User: The target is a BppU N-terminal domain-containing protein.

Target sequence: MIIDTLNTFHWKRELSGNVSSDVVVTSGDADPNLWLVVRVDKALTGTALINVYTSDTENIANPVLLHGITLPANAPAGYEYKVRLANGVKRYTRANVNNATAGTISVFLTSGITSK

Starting minibinder: SSSDLDKLIARALSKEFKARVKKAKSVSDLIRAGQIIARLAEKHGLKAVAILEDEKRGGKNYWVARMLIAGLEEYVLVEEKNLKNN

Backbone model:
């Protein structure tokens, strides 16, 4: 198993409340095939809200919401959500996971998925 | 020269990467180590790649924390049992 740490917001993050990732540096709009992947590694408790923010500044000042997704209530292990990110990806990104009180989640970027 | 300075910075950042990895207590700490050092490299105009790979050696599970900065490669083995949950 290979983890690209530069494109990973959360890796098997154990949830006990709201969490924010460290900042991920992206190529901006130069990569038209950039995908967000959300994977439930251990069944969640609650209704997780994942918000991905982007900014021109590395402290994520004046963040722009790039994508938001609410997972099904108590999403089971193995649940996966994938979406190609729209234009507007800036240099810096961060992913927050809110409203889940238990479970384990991974959130990361990849460029290997072909859009259908 | 600027090339010599780039190599000096890459060596310093690779040393800091190793120090952060050796202090890590979780896989999240390993990921953060890569991200922090790659951001510092970017500020100096250097390209960086930071990868974690699981590997089994002699019946034990390891994470290989790998960093490449401006052609300088560094890696550290971290035994998985020494890491806590994220």

Model: All structures and binding effects discussed here come from computation rather than measurement.

User: Does a candidate with aspartate in place of the binder's Arg39, and valine in place of both Ala50 and Ile51, improve binding to the target?

Model: No, it is predicted to make binding far worse. Arg39, on the binder's second helix, normally forms a salt bridge with target Glu58 and a hydrogen bond to the backbone of target Val23. On the first strand, Ala50 pairs its backbone with target Thr5, while Ile51 makes only glancing contact. The candidate has no reliable bound structure. Aspartate might repel Glu58, but the swaps cannot be judged separately. The starting sequence remains the working design.

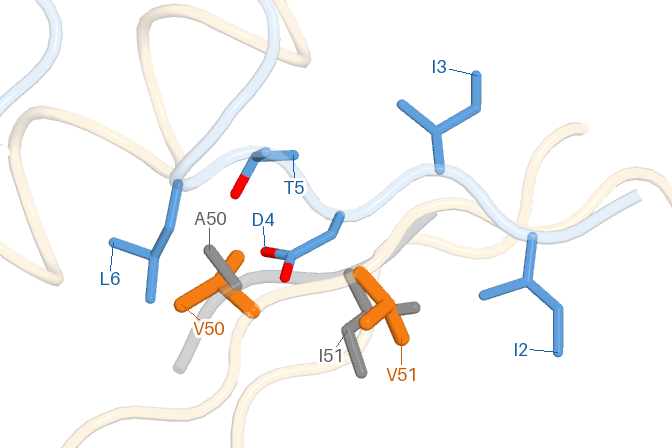
Valine in place of Ala50 and Ile51 near target Ile2 to Leu6, with old side chains gray, new ones orange and target residues blue. Here and below, any dashes link polar atoms that lie close in one sampled model; a bond that most other predictions lack is treated as absent in the text.

User: Is arginine in place of Gln35, Ala38 and Glu53 harmful or helpful?

Model: Very harmful, according to the prediction, which finds no clear way for the proteins to meet. In the working design, Gln35 hydrogen-bonds to the backbone of target Thr5 and Thr8, Ala38 rests against target Leu6, and Glu53 lies against target Ile2. Three long, charged side chains may crowd these contacts.

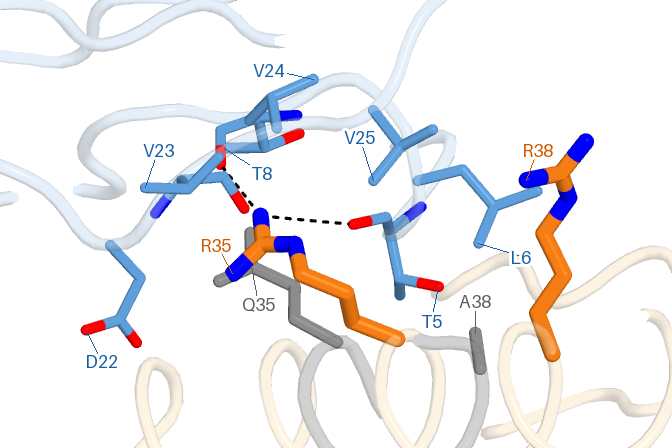
Arginine in place of Gln35 and Ala38, near target Thr5, Leu6, Thr8 and Val24.

User: Is this binder improved by methionine in place of Ala50?

Model: It appears so, with a large predicted gain. The strand keeps the same backbone hydrogen bonds to target Thr5, and over on the helix, binder Gln35 now touches target Val24. Methionine may favor the strand conformation more than alanine does, but it makes no new contact itself, so the contacts explain little of the gain. This candidate becomes the working design.

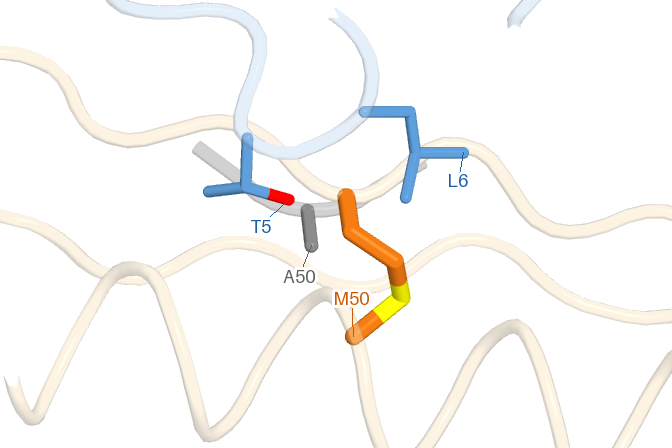
Methionine in place of Ala50, beside target Thr5 and Leu6.

User: Would you expect phenylalanine in place of Ile31 to destabilise the binder–target complex?

Model: Yes, the complex is expected to be severely destabilised. Ile31 projects from the second helix to nestle among target Ile3, Thr5, Thr8 and Trp11. With phenylalanine, no dependable arrangement emerges. Both residues are hydrophobic, so the likely problem is the size and shape of the ring.

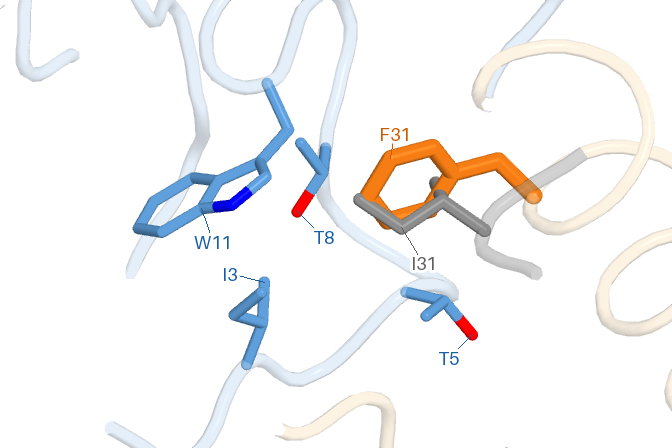
Phenylalanine in place of Ile31, among target Ile3, Thr5, Thr8 and Trp11.

User: Is binding to the target worse or better with leucine in place of Val27?

Model: Much worse, as modelled. Val27 sits one helical turn from binder Ile31 and also leans on target Trp11. Leucine adds just one carbon and moves the branch point outward, yet the binder's placement becomes uncertain. This suggests there is little spare room beside the tryptophan.

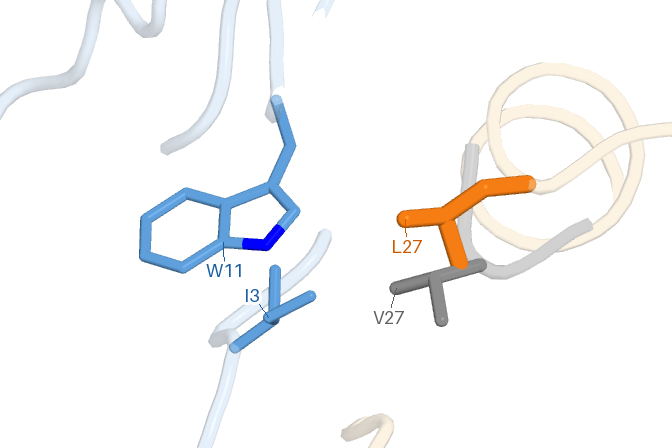
Leucine in place of Val27, near target Ile3 and Trp11.

User: Is the interaction likely to be reinforced by methionine in place of Leu52, histidine in place of Asn85 and methionine in place of Asn86?

Model: No, it is predicted to be badly undermined. Leu52, on the first strand, pairs its backbone with target Ile3 and touches target Thr5. In the binder's tail, Asn85 grazes target Lys12 and Asn86 meets target Glu14. Disturbing the paired strand is a plausible cause, but there is no trustworthy complex to inspect, and the tail swaps could contribute.

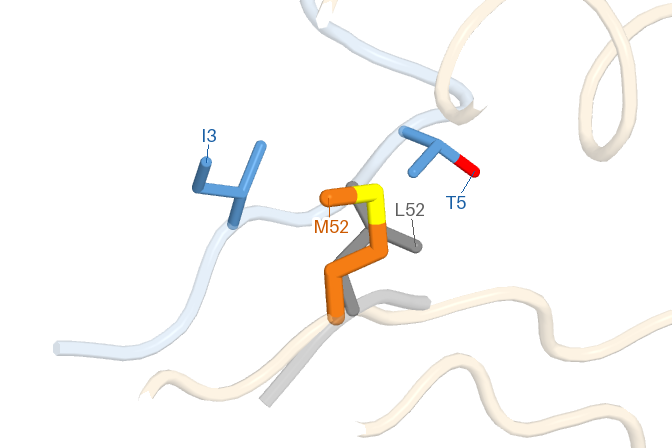
Methionine in place of Leu52, beside target Ile3 and Thr5.

User: Does asparagine in place of Arg39 improve binding to the target?

Model: No, it makes predicted binding worse. Arginine reaches target Val23, Val25 and Glu58, supplying a hydrogen bond to the Val23 backbone and a salt bridge to Glu58. The shorter, neutral asparagine keeps only the Val25 contact, and binder Arg32 also loses its packing against target Asp22. Reach and positive charge both seem useful here, so Arg39 stays.

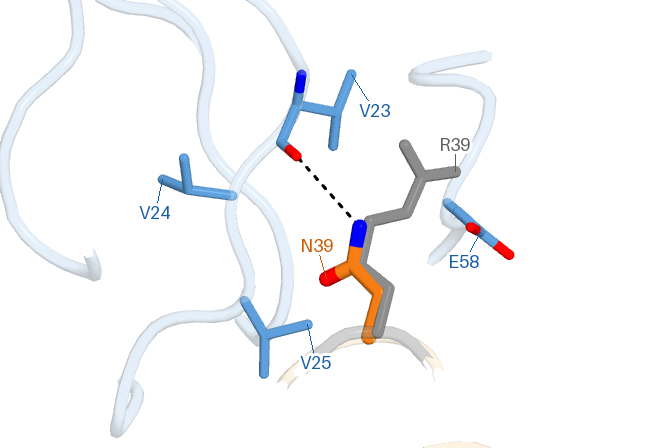
Asparagine in place of Arg39, near target Val23, Val24, Val25 and Glu58.

User: Is glycine in place of Gln35 harmful or helpful?

Model: Harmful, apparently, and by a wide computed margin. Gln35 hydrogen-bonds to the target backbone at Thr5 and Thr8 and fits against target Thr5 and Val24. Glycine has no side chain to do this and can also loosen a helix. Either effect could explain why the candidate finds no well-defined position on the target.

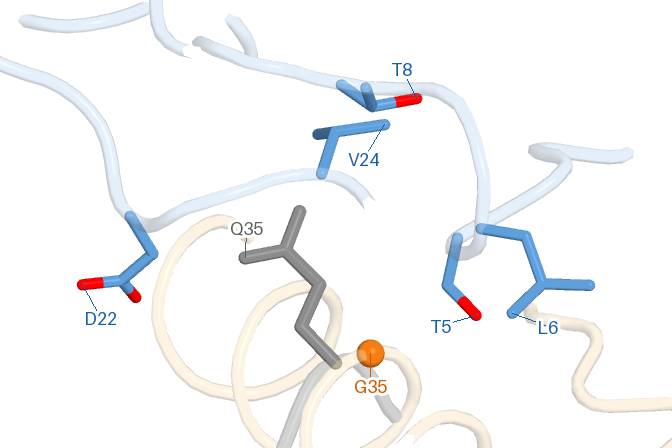
Glycine in place of Gln35, near target Thr5, Thr8 and Val24.

User: Is this binder improved by alanine in place of Leu30, methionine in place of Gln35 and lysine in place of Arg39?

Model: It appears not; predicted binding worsens sharply, leaving the new contacts unknown. All three sit on the second helix, where Leu30 only brushes target Thr5 but may support the binder's fold. Methionine cannot donate glutamine's hydrogen bonds to the target backbone. Lysine retains a positive charge for target Glu58 but lacks arginine's broad hydrogen-bonding tip. Any of these could matter.

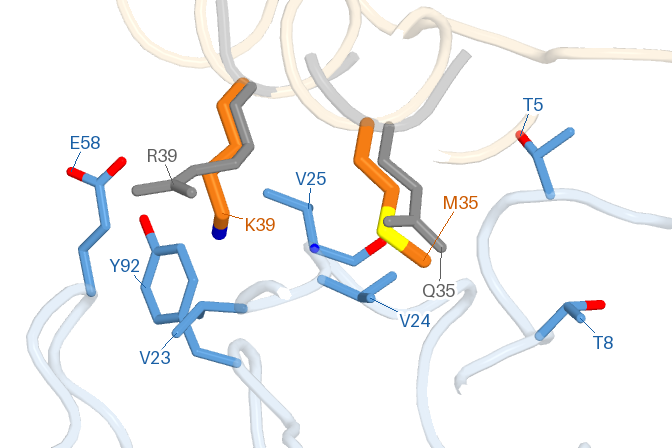
Methionine in place of Gln35 and lysine in place of Arg39, overlaid on the earlier design's pose near target Thr5, Thr8, Val23 and Glu58.

User: Would you expect glutamate in place of Ile31, valine in place of Glu42 and asparagine in place of Lys43 to destabilise the complex?

Model: Yes, it is likely to be greatly destabilised, and no convincing bound structure is predicted. Glutamate would bring a charge to the spot where Ile31 meets target Ile3 and Trp11. Glu42, further along the helix, touches target Val25 and forms a salt bridge with target Arg91 that valine cannot make. Lys43 hardly reaches target Glu58. The first two swaps look costlier, though neither is isolated.

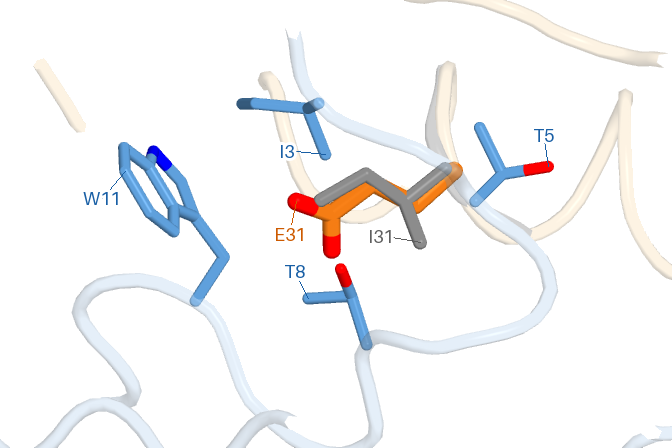
Glutamate in place of Ile31, overlaid on the earlier design's pose among target Ile3, Thr5, Thr8 and Trp11.

User: Is binding worse or better with methionine in place of Glu53?

Model: Neither; predicted binding is about unchanged. Glutamate lies against target Ile2, whereas methionine only skims target Met1 and Ile2. Neither the charge nor the closer contact seems essential at this strand position. The working design keeps Glu53.

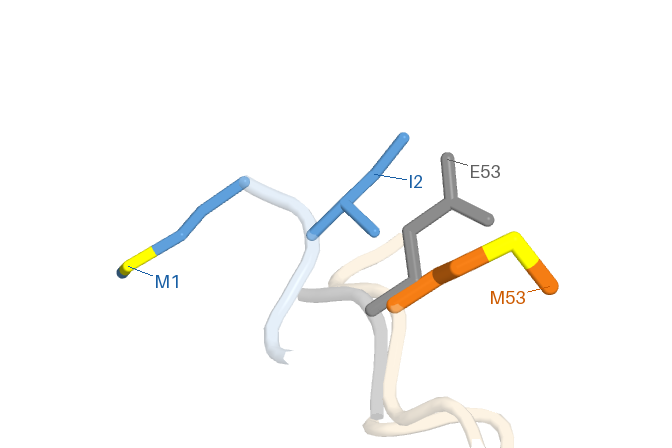
Methionine in place of Glu53, beside target Met1 and Ile2.

User: Is the interaction likely to be reinforced by glutamate in place of the binder's Asp29, alanine in place of Met50 and isoleucine in place of Lys84?

Model: No, the modelled interaction is strongly undermined. Binder positions 29, in the helix, and 84, in the tail, have no lasting target contact before or after. Ala50 keeps the backbone bonds to target Thr5 and even touches target Leu6. However, binder Gln35 loses its contact with target Val24, and binder Arg39 and Glu42 lose theirs with target Val25. Given methionine's earlier benefit, the return to alanine is the leading suspect, perhaps through a shift in how the helix sits.

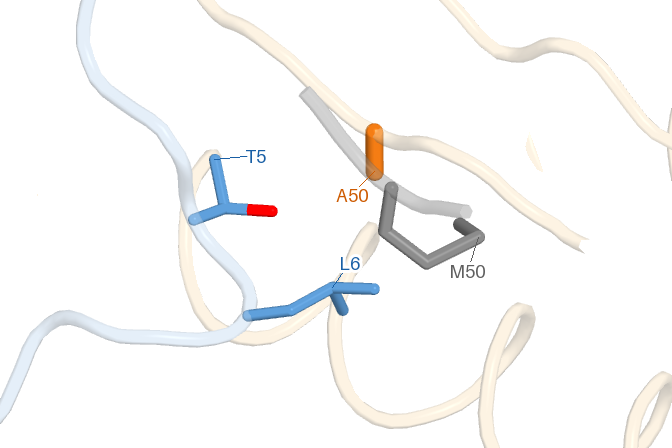
Alanine in place of Met50, beside target Thr5 and Leu6.

User: Does a candidate with arginine in place of Val49, threonine in place of Met50 and glutamine in place of Asp54 improve binding?

Model: Yes, predicted binding improves. All three lie on the first strand. Val49 makes no consistent contact, while arginine forms a salt bridge with target Asp4. Threonine, whose branched side chain suits strands, keeps the backbone bonds to target Thr5 and adds packing against it. Gln54 still pairs with and touches target Met1, though it lacks aspartate's additional hydrogen bond there. Binder Asn86 also gains contact with target Lys12. No single swap can take the credit, and all three enter the working design.

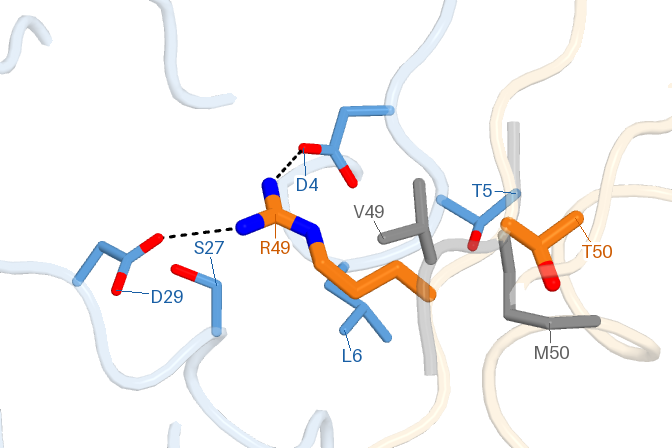
Arginine in place of Val49 and threonine in place of Met50, near target Asp4, Thr5 and Leu6.

User: Is aspartate in place of Gln54 harmful or helpful?

Model: Neither, apparently; the prediction is about the same. The side-chain hydrogen bond to the backbone of target Met1 returns, while binder Asn86 loses its contact with target Lys12. This reversal suggests that the preceding gain comes from Arg49, Thr50 or both. The working design keeps Gln54.

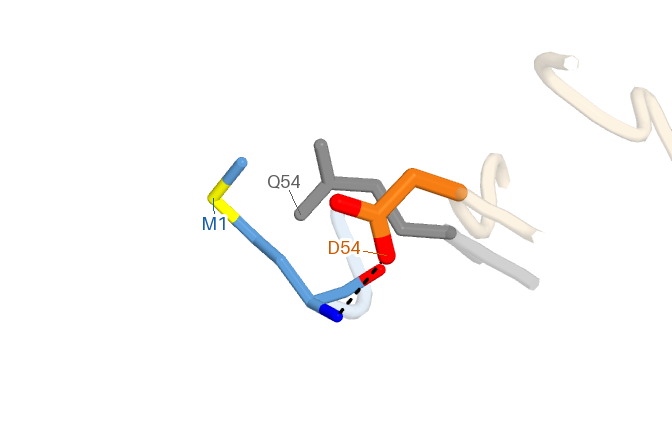
Aspartate in place of Gln54, beside target Met1.

User: Is this binder improved by arginine in place of both Gln35 and Glu42, with lysine in place of Asn85?

Model: It appears not; computed binding is far worse, with no reliable placement on the target. Arginine may be too long to reproduce Gln35's bonds to target Thr5 and Thr8. At position 42, it would turn the salt bridge with target Arg91 into a meeting of like charges. Asn85 has no persistent contact to lose, so the helix swaps are the likelier causes.

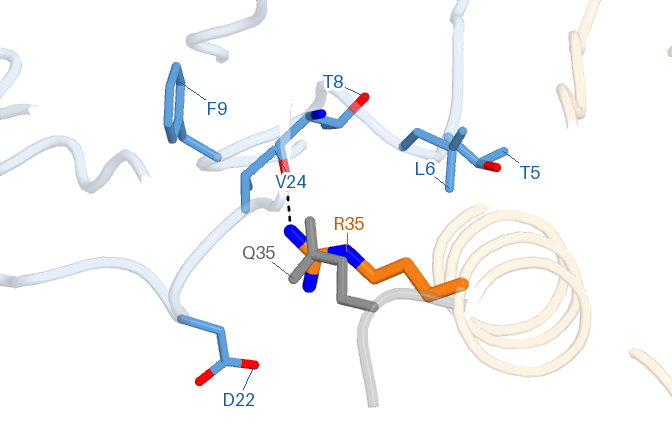
Arginine in place of Gln35, near target Thr5, Thr8, Asp22 and Val24.

User: Would you expect tyrosine in place of Ile31 to destabilise the complex?

Model: Yes, a large loss of stability is predicted. Isoleucine's fit among target Ile3, Thr5, Thr8 and Trp11 gives way to an unresolved interface. Tyrosine fares like phenylalanine, supporting the idea that this site suits a compact aliphatic side chain better than a ring.

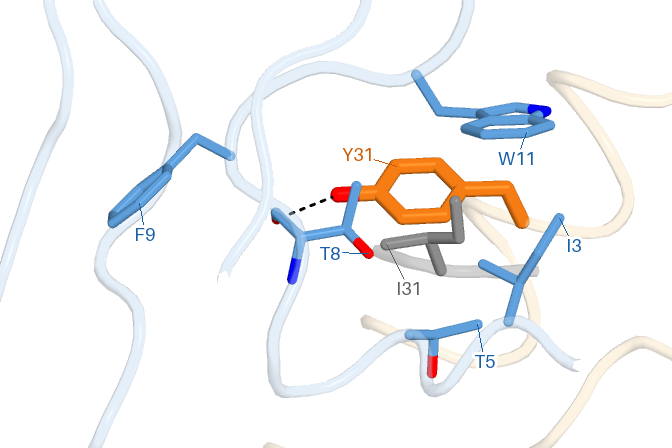
Tyrosine in place of Ile31, among target Ile3, Thr5, Thr8, Phe9 and Trp11.

User: Is binding worse or better with aspartate in place of Glu53?

Model: Neither; it is essentially unchanged in the prediction. The shorter acid still touches target Ile2, and the backbone of binder Asn85 gains a hydrogen bond to target Trp11 without evident benefit. Position 53 again looks tolerant, and Glu53 stays.

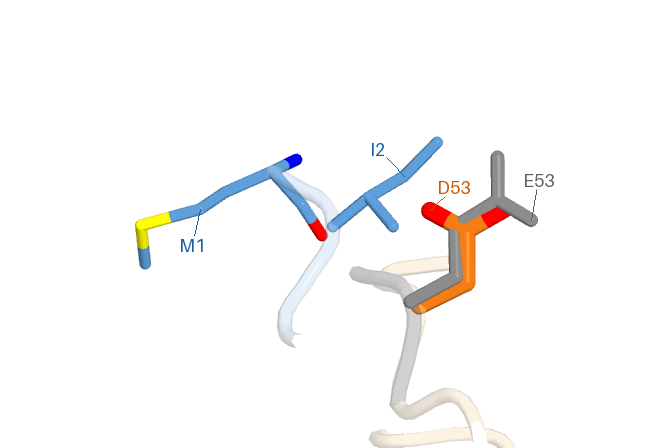
Aspartate in place of Glu53, beside target Met1 and Ile2.

User: Which design comes out best overall?

Model: The one with arginine in place of the original Val49, threonine in place of Ala50 and glutamine in place of Asp54. It is predicted to bind far better than the start, and its interface is modelled with confidence.

Final sequence: SSSDLDKLIARALSKEFKARVKKAKSVSDLIRAGQIIARLAEKHGLKARTILEQEKRGGKNYWVARMLIAGLEEYVLVEEKNLKNN

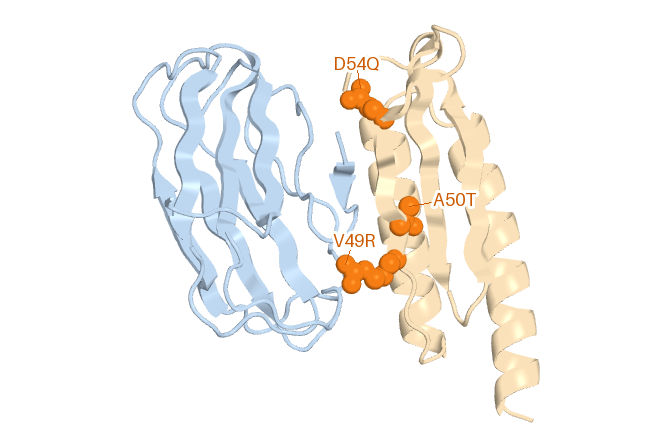
The whole final complex, with the target pale blue, the binder pale orange and side chains that differ from the start as orange spheres.

User: What does this target want from a binder?

Model: The predictions favor a strand that pairs with the target's first residues, alongside a closely fitted helix. Binder positions 50, 52 and 54 bond through their backbones to target Thr5, Ile3 and Met1, while binder Trp63 covers target Met1 and Ile3. Methionine at 50 is favored over alanine, and threonine there together with arginine at 49, facing target Asp4, does better still. Position 53 accepts glutamate, aspartate or methionine, and 54 accepts aspartate or glutamine.

On the helix, they favor compact, branched hydrophobic residues, Val27 and Ile31, against target Trp11, and Gln35 for hydrogen bonds to the target backbone. They also favor complementary charges, with Arg39 facing target Glu58. Glu42 facing target Arg91 and a small Ala38 against target Leu6 look worth keeping, though that evidence comes only from combined swaps.

The predictions argue against leucine at 27, aromatic rings at 31, glycine at 35 and a short, neutral residue at 39. Less directly, they warn against a charge at 31, arginine at 35 and reversed charges at 39 or 42.